# Swapping side chains on a minibinder for a molybdopterin-guanine dinucleotide biosynthesis adapter protein

The surface covered by the binder was made mostly of loops, rich in proline and dotted with lysine, arginine and histidine. It belonged to the molybdopterin-guanine dinucleotide biosynthesis adapter protein from Burkholderiales, and a 69-residue minibinder lay across it with two helices. All structures and binding effects here were computed, and none has been tested by experiment.

Target sequence: MMHVLGICGGSGSGKTRLAQQLIAALTAQGQTVSVIKHAHHDVDVDTPGKDSWVLRKAGASETVLITAQRWMLIRELEHEQPEPDIHEVLAHIQPCDWVIVEGFKHADLNKIEVWRHSVGKPALYPNDAHVKALITDDVDRLPVASRLPVFSPDDIGALVGWLDAHADLFVYERS

Starting binder: MEEAIKIANDILRVLEHLWDVLQDEKEKAEKEGGSGEYIKRIEELQEMLFEAHNPMAVVLQKLEELREQ

Structure prediction before any mutation:
């Protein structure tokens, strides 16, 4: 059974570190974990000057690199073509126990919010029902009292235990 | 009361969106070597939006409490 967990939070909130810790903890339990990251900047994910990069820059619409250890596919999006939505991306994910989604904060996925007052980003949980837990050390700085579970970013075990107990909130069924 | 709650939610969403638009401007300026003063002014606007969002979140919570009465 596949579970999908969104992680949202501002730059500098610690959300990437939290994702790293979650992946490590879940895999240490013997679970398989995949990751989706939504980036909104134009970035080349392959190494400039290498053969695959050169061929892609020459105009290949899809580039596949295969080694004995891993493979990857890069698909160029056509000008004016919309980005795939989260459900389209999830359809390409092989069966696994958990998919961690960093980004897509407005998608219809249940998520956890990493929040740090010093980042100065408005909290989403007051008006986003898909936020199911808060990850913060700044409980006393929250804009409204939380009705959600609150975990310290330094206590990954508590968060993992909660995810295990409430995994039903994150069940993803392909349609 | 449902209209008031809807409006409060919309206000929060618009404030969040404006904060995000300014974040995109800030990140663009940082990558293009924009002036530190320009970036600082964007950060000041984001702080003002953050401060405006907090009391509005309280308003939404209180409106929901009134509806439950």
């Amino acid at each position: 059974m596949m579970h999908v967990l969104g992680i949202c939070g501002g730059s500098g909130s610690g959300k990437t570190r939290l994702a790293q810790q979650l992946i490590a903890a879940l895999t240490a339990q013997g679970q398989t974990v995949s990751v989706i990251k939504h980036a909104h900047h134009d970035v080349d994910v392959d190494t400039p000057g290498k053969d695959s990069w050169v061929l892609r820059k020459a105009g290949a619409s899809e580039t596949v690199l295969i080694t004995a250890q891993r493979w990857m596919l890069i698909r160029e999006l056509e000008h004016e073509q919309p980005e795939p939505d989260i459900h389209e991306v999830l359809a390409h994910i092989q069966p696994c126990d958990w998919v961690i989604v960093e980004g897509f904060k407005h998608a219809d996925l249940n998520k956890i919010e990493v929040w740090r007052h010093s980042v100065g980003k408005p909290a989403l949980y007051p008006n986003d029902a898909h936020v199911k837990a808060l990850i913060t050390d700044d409980v006393d700085r929250l804009p409204v009292a939380s009705r959600l579970p609150v975990f310290s970013p330094d206590d990954i075990g508590a968060l993992v235990g909660w995810l295990d107990a409430h995994a039903d909130l994150f069940v993803y069924e392909r349609s | 009361m449902e209209e008031a709650i809807k409006i409060a939610n919309d206000i929060l969403r618009v404030l969040e969106h404006l904060w995000d638009v300014l974040q995109d401007e800030k990140e663009k300026a940082e990558k293009e070597g924009g002036s530190g003063e320009y970036i600082k002014r964007i950060e000041e606007l984001q702080e003002m939006l953050f401060e405006a969002h907090n009391p509005m979140a309280v308003v939404l919570q209180k409106l929901e409490e009134l509806r439950e009465q």

Each mutant was built on the best design so far, called the working design, and compared with it.

## Around the target's Gly120, Lys121 and Pro122

The first mutant changed the binder's tryptophan 19, in helix 1, to glutamate. Trp19 had rested against the target's Gly120, Lys121 and Pro122 and hydrogen-bonded to the Gly120 backbone. In summary, the prediction was a large setback. The model could no longer place the binder reliably, probably because glutamate offers neither the indole's broad face nor its hydrogen-bond donor.

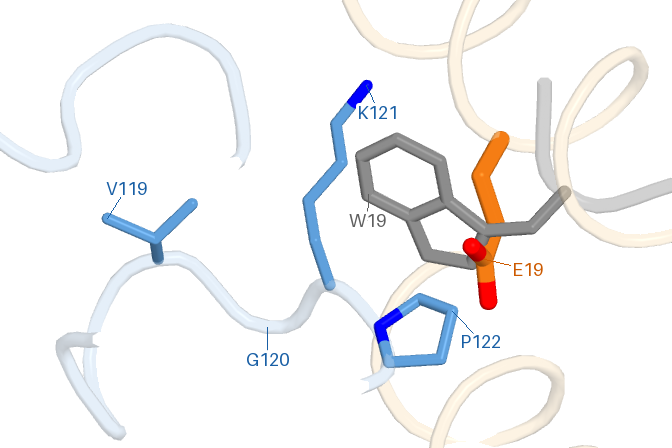
Tryptophan 19 to glutamate beside target Val119, Gly120, Lys121 and Pro122, with the old side chain gray, the new one orange and target residues blue. Here and below, any dashes link polar atoms that lie close in one sampled model; the text goes by what most predictions agree on, which may be fewer bonds.

The next mutant paired aspartate 24 to serine, in helix 1, with phenylalanine 50 to methionine, in helix 2. Asp24 had no lasting partner, while Phe50 nestled among the target's Trp115, His117, Gly120, Lys121 and Pro122. The modeled interface was likely worse than the working design's, and the binder's placement became uncertain. Flexible methionine may have filled that site less well than a flat ring, but the two swaps could not be separated.

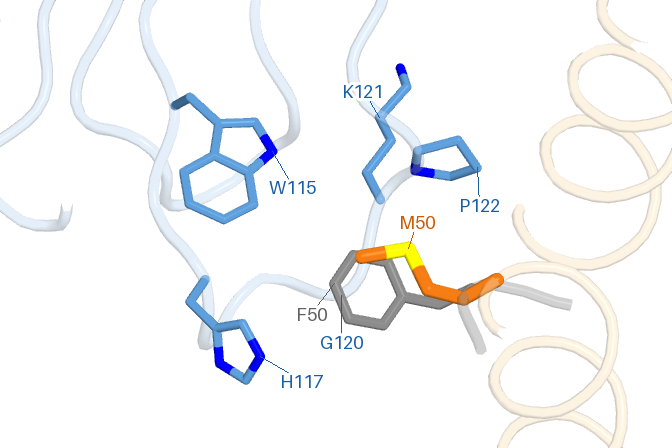
Phenylalanine 50 to methionine among target Trp115, His117, Gly120, Lys121 and Pro122.

Back on helix 1, aspartate 20 went to threonine. Asp20 had formed salt bridges with the target's Lys105 and Lys121. Predicted affinity sank far below that of the working design, and no dependable binding arrangement emerged. A neutral side chain presumably left those lysines without their countercharge.

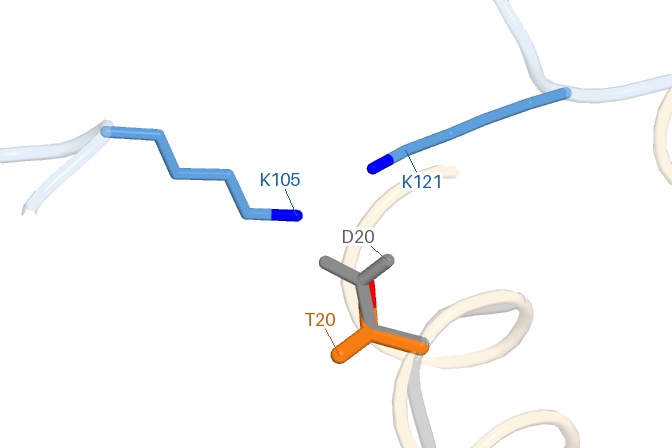
Aspartate 20 to threonine, overlaid on the earlier design's pose, with target Lys105 and Lys121.

## The edges of both helices

Late in helix 2, glutamate 65, which had only grazed the target's Arg147, became tryptophan. By the prediction, this binder may well hold the target less avidly. Trp65 found no stable partner. A bulky, greasy ring may have suited this edge poorly, though the contacts did not establish a cause.

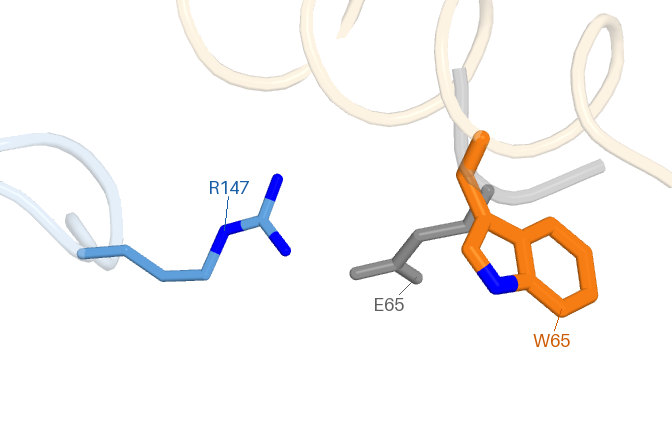
Glutamate 65 to tryptophan near target Arg147.

Early in helix 1, alanine 8, which made no persistent contact with the target, became serine. If tested, this mutant would be expected to come out about level with the working design. Ser8 stayed clear of the target too, so its added hydroxyl apparently mattered little.

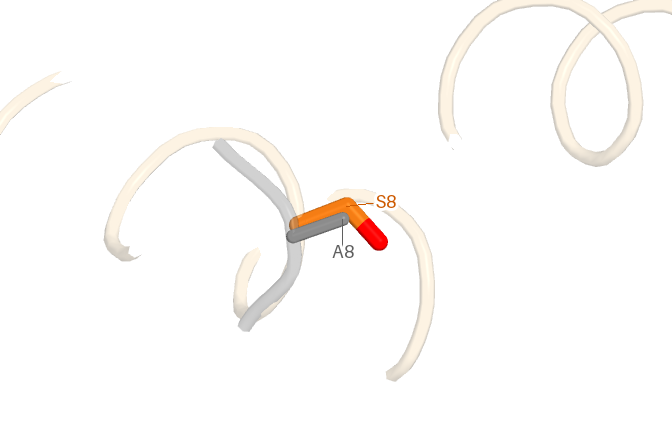
Alanine 8 to serine, with no target residue near enough to draw.

Aspartate 24, without a regular partner on the target, was then changed alone, to glutamine. Predicted binding was far worse than the working design's, and the model lost confidence in where the binder sat. The contacts did not explain this. The result also meant that the earlier double mutant could not be blamed on Met50 alone.

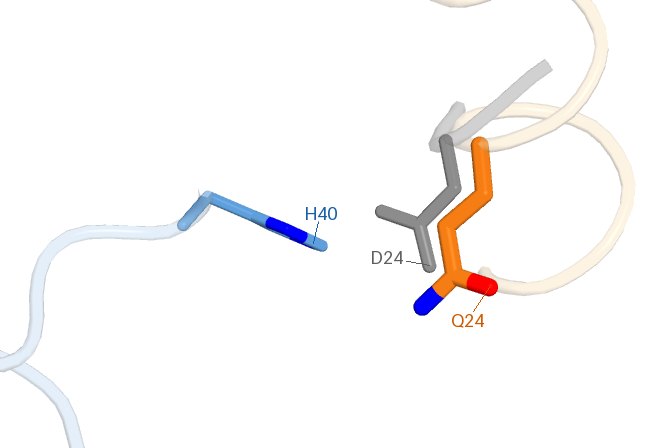
Aspartate 24 to glutamine near target His40.

Glutamate 65, at the fringe of the target's Arg147, was next swapped to glutamine. The computed verdict was a neutral change. Gln65 kept no steady contact, which suggested that the charge here was dispensable and that tryptophan's cost had come from something else, perhaps bulk.

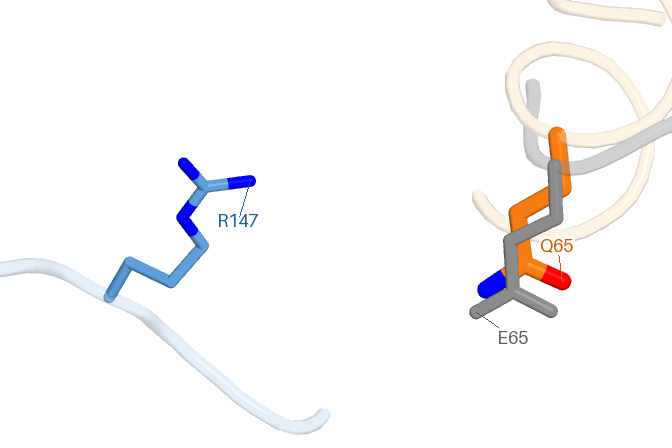
Glutamate 65 to glutamine near target Arg147.

## Helix 1, from the target's Asn127 to His41

Arginine 13 to asparagine altered a binder residue that had just brushed the target's Asn127. The modeled interface was likely better, and this mutant became the working design. Asn13 hydrogen-bonded to Asn127, as did the binder's Asn9. The binder's Glu16 also gained a salt bridge to the target's Lys105 and a hydrogen bond to His106. A short amide able to donate and accept hydrogen bonds probably suited Asn127 better than a long cation, and may have let the helix settle.

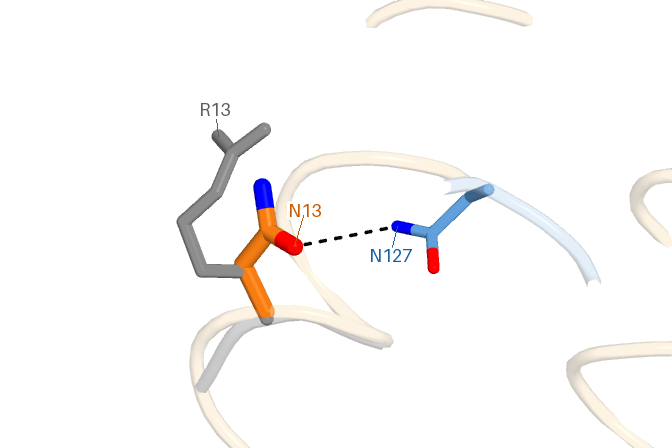
Arginine 13 to asparagine beside target Asn127.

Two helix 1 swaps followed together: glutamate 16 to threonine and leucine 18 to glutamine. Besides its bonds to Lys105 and His106, Glu16 had leaned on the target's Pro122 and Leu124, whereas Leu18 had no regular target contact. Predicted affinity rose above that of the working design, and both swaps were carried forward. Thr16 only skimmed Pro122 and Leu124, Gln18 engaged nothing, and on helix 2 the binder's Glu68 gained a salt bridge to the target's Arg147. With Glu16's bonds gone, the contacts gave no clear explanation, and neither swap could be credited alone.

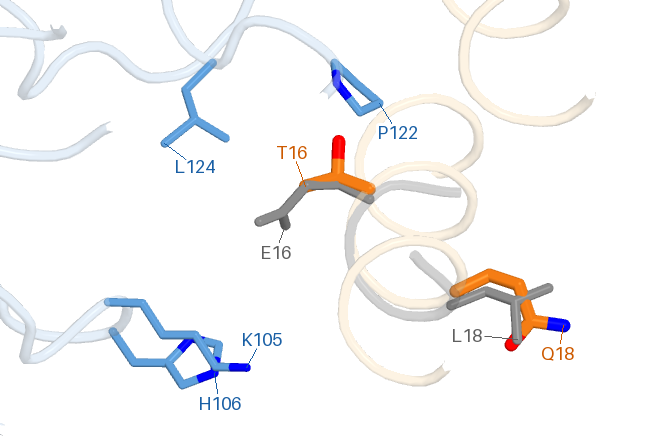
Glutamate 16 to threonine and leucine 18 to glutamine, with target Lys105, His106, Pro122 and Leu124.

At the far end of helix 1, lysine 31 became arginine. Lys31 had made glancing contact with the target's His41 and Asp42. The models suggested that the binder may well hold on much as before. Arg31 lay against His41, but this peripheral contact seemed to add little, and lysine stayed.

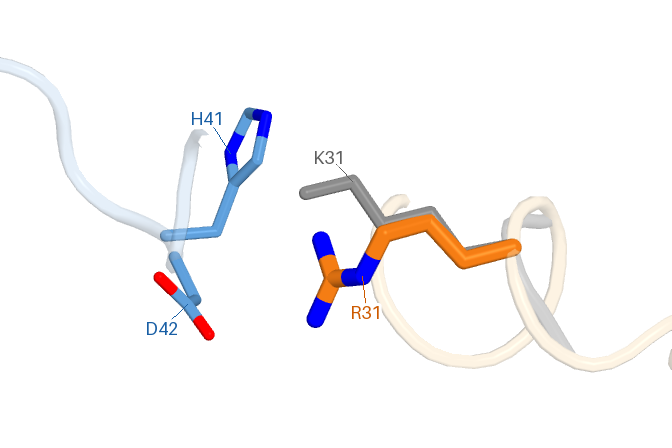
Lysine 31 to arginine near target His41 and Asp42.

## Near the binder's two ends

Glutamate 68, now salt-bridged to the target's Arg147, was changed to phenylalanine. In a test, this mutant would be expected to finish roughly even with the working design. Phe68 had no lasting contact, so the lost bridge had probably been worth little, as is common for ion pairs exposed to water. Glu68 was retained.

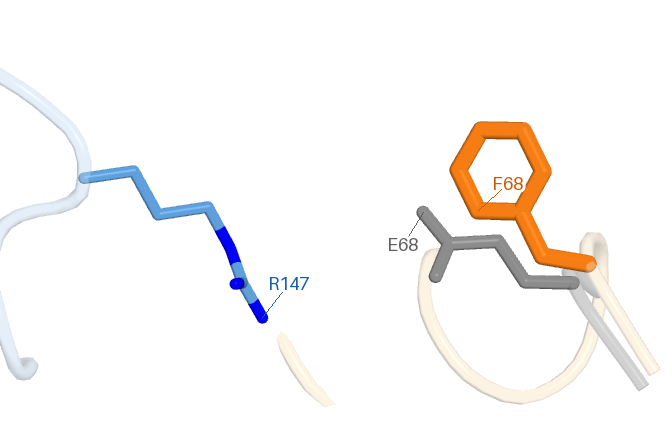
Glutamate 68 to phenylalanine near target Arg147.

Near the start of helix 1, lysine 6, which had no stable target partner, became arginine. Computed binding was on par with the working design's. Arg6 kept the charge and likewise stayed off the target, leaving little reason for a difference, and it was not adopted.

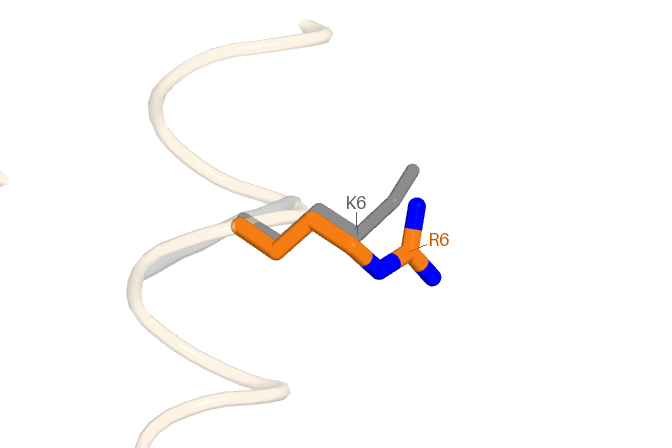
Lysine 6 to arginine, with no target residue within drawing range.

## The target's lysines and the helix 2 face

Another mutant combined aspartate 20 to asparagine with glutamate 65 to aspartate. In the working design, Asp20 was salt-bridged to the target's Lys121, and Glu65 lightly touched Arg147. The predicted result was a large setback, with no trustworthy placement of the binder. Asparagine keeps aspartate's shape but drops its charge, so together with the threonine mutant this pointed to a need for negative charge at position 20. A contribution from Asp65 could not be excluded.

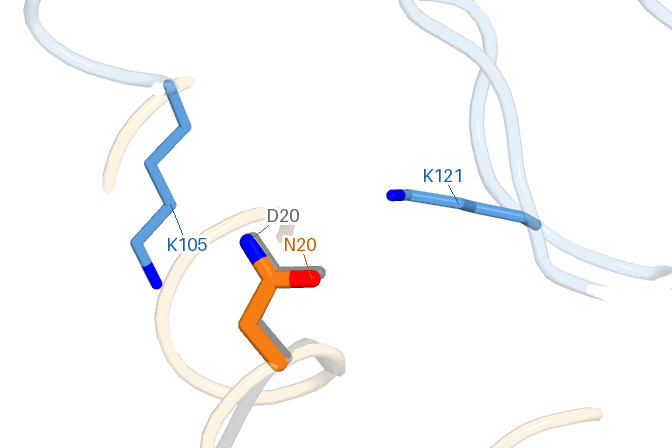
Aspartate 20 to asparagine, overlaid on the earlier design's pose, with target Lys105 and Lys121.

In helix 2, glutamine 61, which had lain against the target's Val144, was shortened to asparagine. The modeled interface was likely worse than the working design's. Asn61 hydrogen-bonded to the target's Arg147 but gave up Val144. The extra methylene of glutamine, covering a nonpolar side chain, was probably worth more than the new bond.

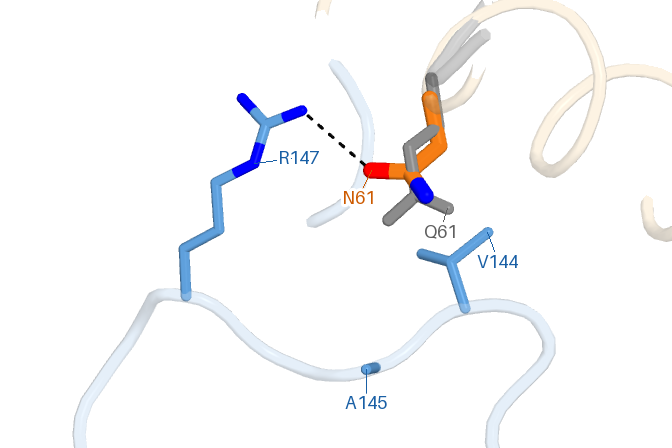
Glutamine 61 to asparagine near target Val144, Ala145 and Arg147.

Also in helix 2, proline 55, which had no sustained target contact, became alanine. Predicted affinity climbed above the working design's, and the swap was kept. Ala55 did not engage the target either, and the salt bridge from Glu68 to Arg147 disappeared. Proline lacks the backbone NH that helices use for hydrogen bonding, so alanine may have steadied the stretch that presents the binder's Asn54, Ala57 and Val58.

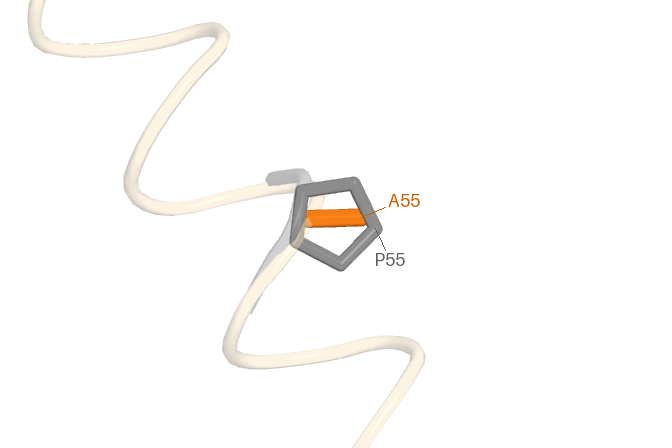
Proline 55 to alanine, with no target residue close enough to show.

## The interface as a whole

The best design carried arginine 13 to asparagine, glutamate 16 to threonine, leucine 18 to glutamine and proline 55 to alanine. It was predicted to bind far better than the starting binder, with a confidently modeled interface.

Final binder: MEEAIKIANDILNVLTHQWDVLQDEKEKAEKEGGSGEYIKRIEELQEMLFEAHNAMAVVLQKLEELREQ

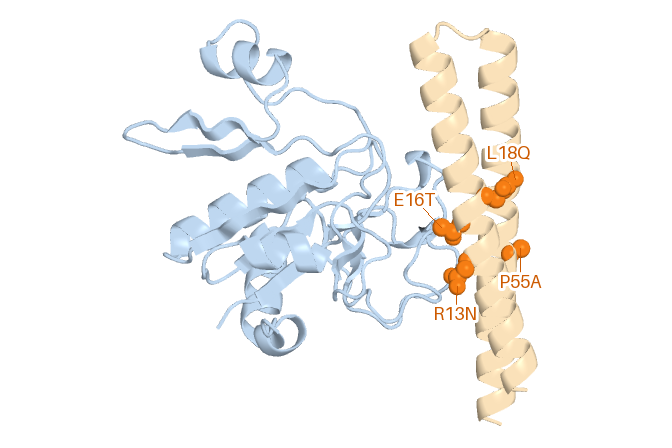
The whole final complex, with the target pale blue, the binder pale orange and side chains that differ from the start as orange spheres.

The predictions favored aromatic rings against the target's Gly120 to Pro122 stretch: tryptophan at binder position 19, which also bonded to the backbone, and, less certainly, phenylalanine at 50. They favored aspartate at 20 facing the lysines, where its final partner was Lys105, and a short amide at 13, joining the binder's Asn9 and Leu12 around the target's Asn127.

Along helix 2, the models favored alanine over proline at 55 and a side chain at 61 long enough to reach the target's Val144 alongside Val58. The binder's His53, Asn54 and Ala57 covered the target's Pro122, Pro143 and Pro126, respectively, and Glu64 paired with Arg147, though none of these positions was varied.

The predictions argued against losing the ring at 19 or the charge at 20, putting tryptophan at 65, or replacing Asp24 simply because it looked idle. Positions 6, 8, 31 and 68 tolerated the swaps tried, and contacts made or lost at 31 and 68 counted for little in predicted binding.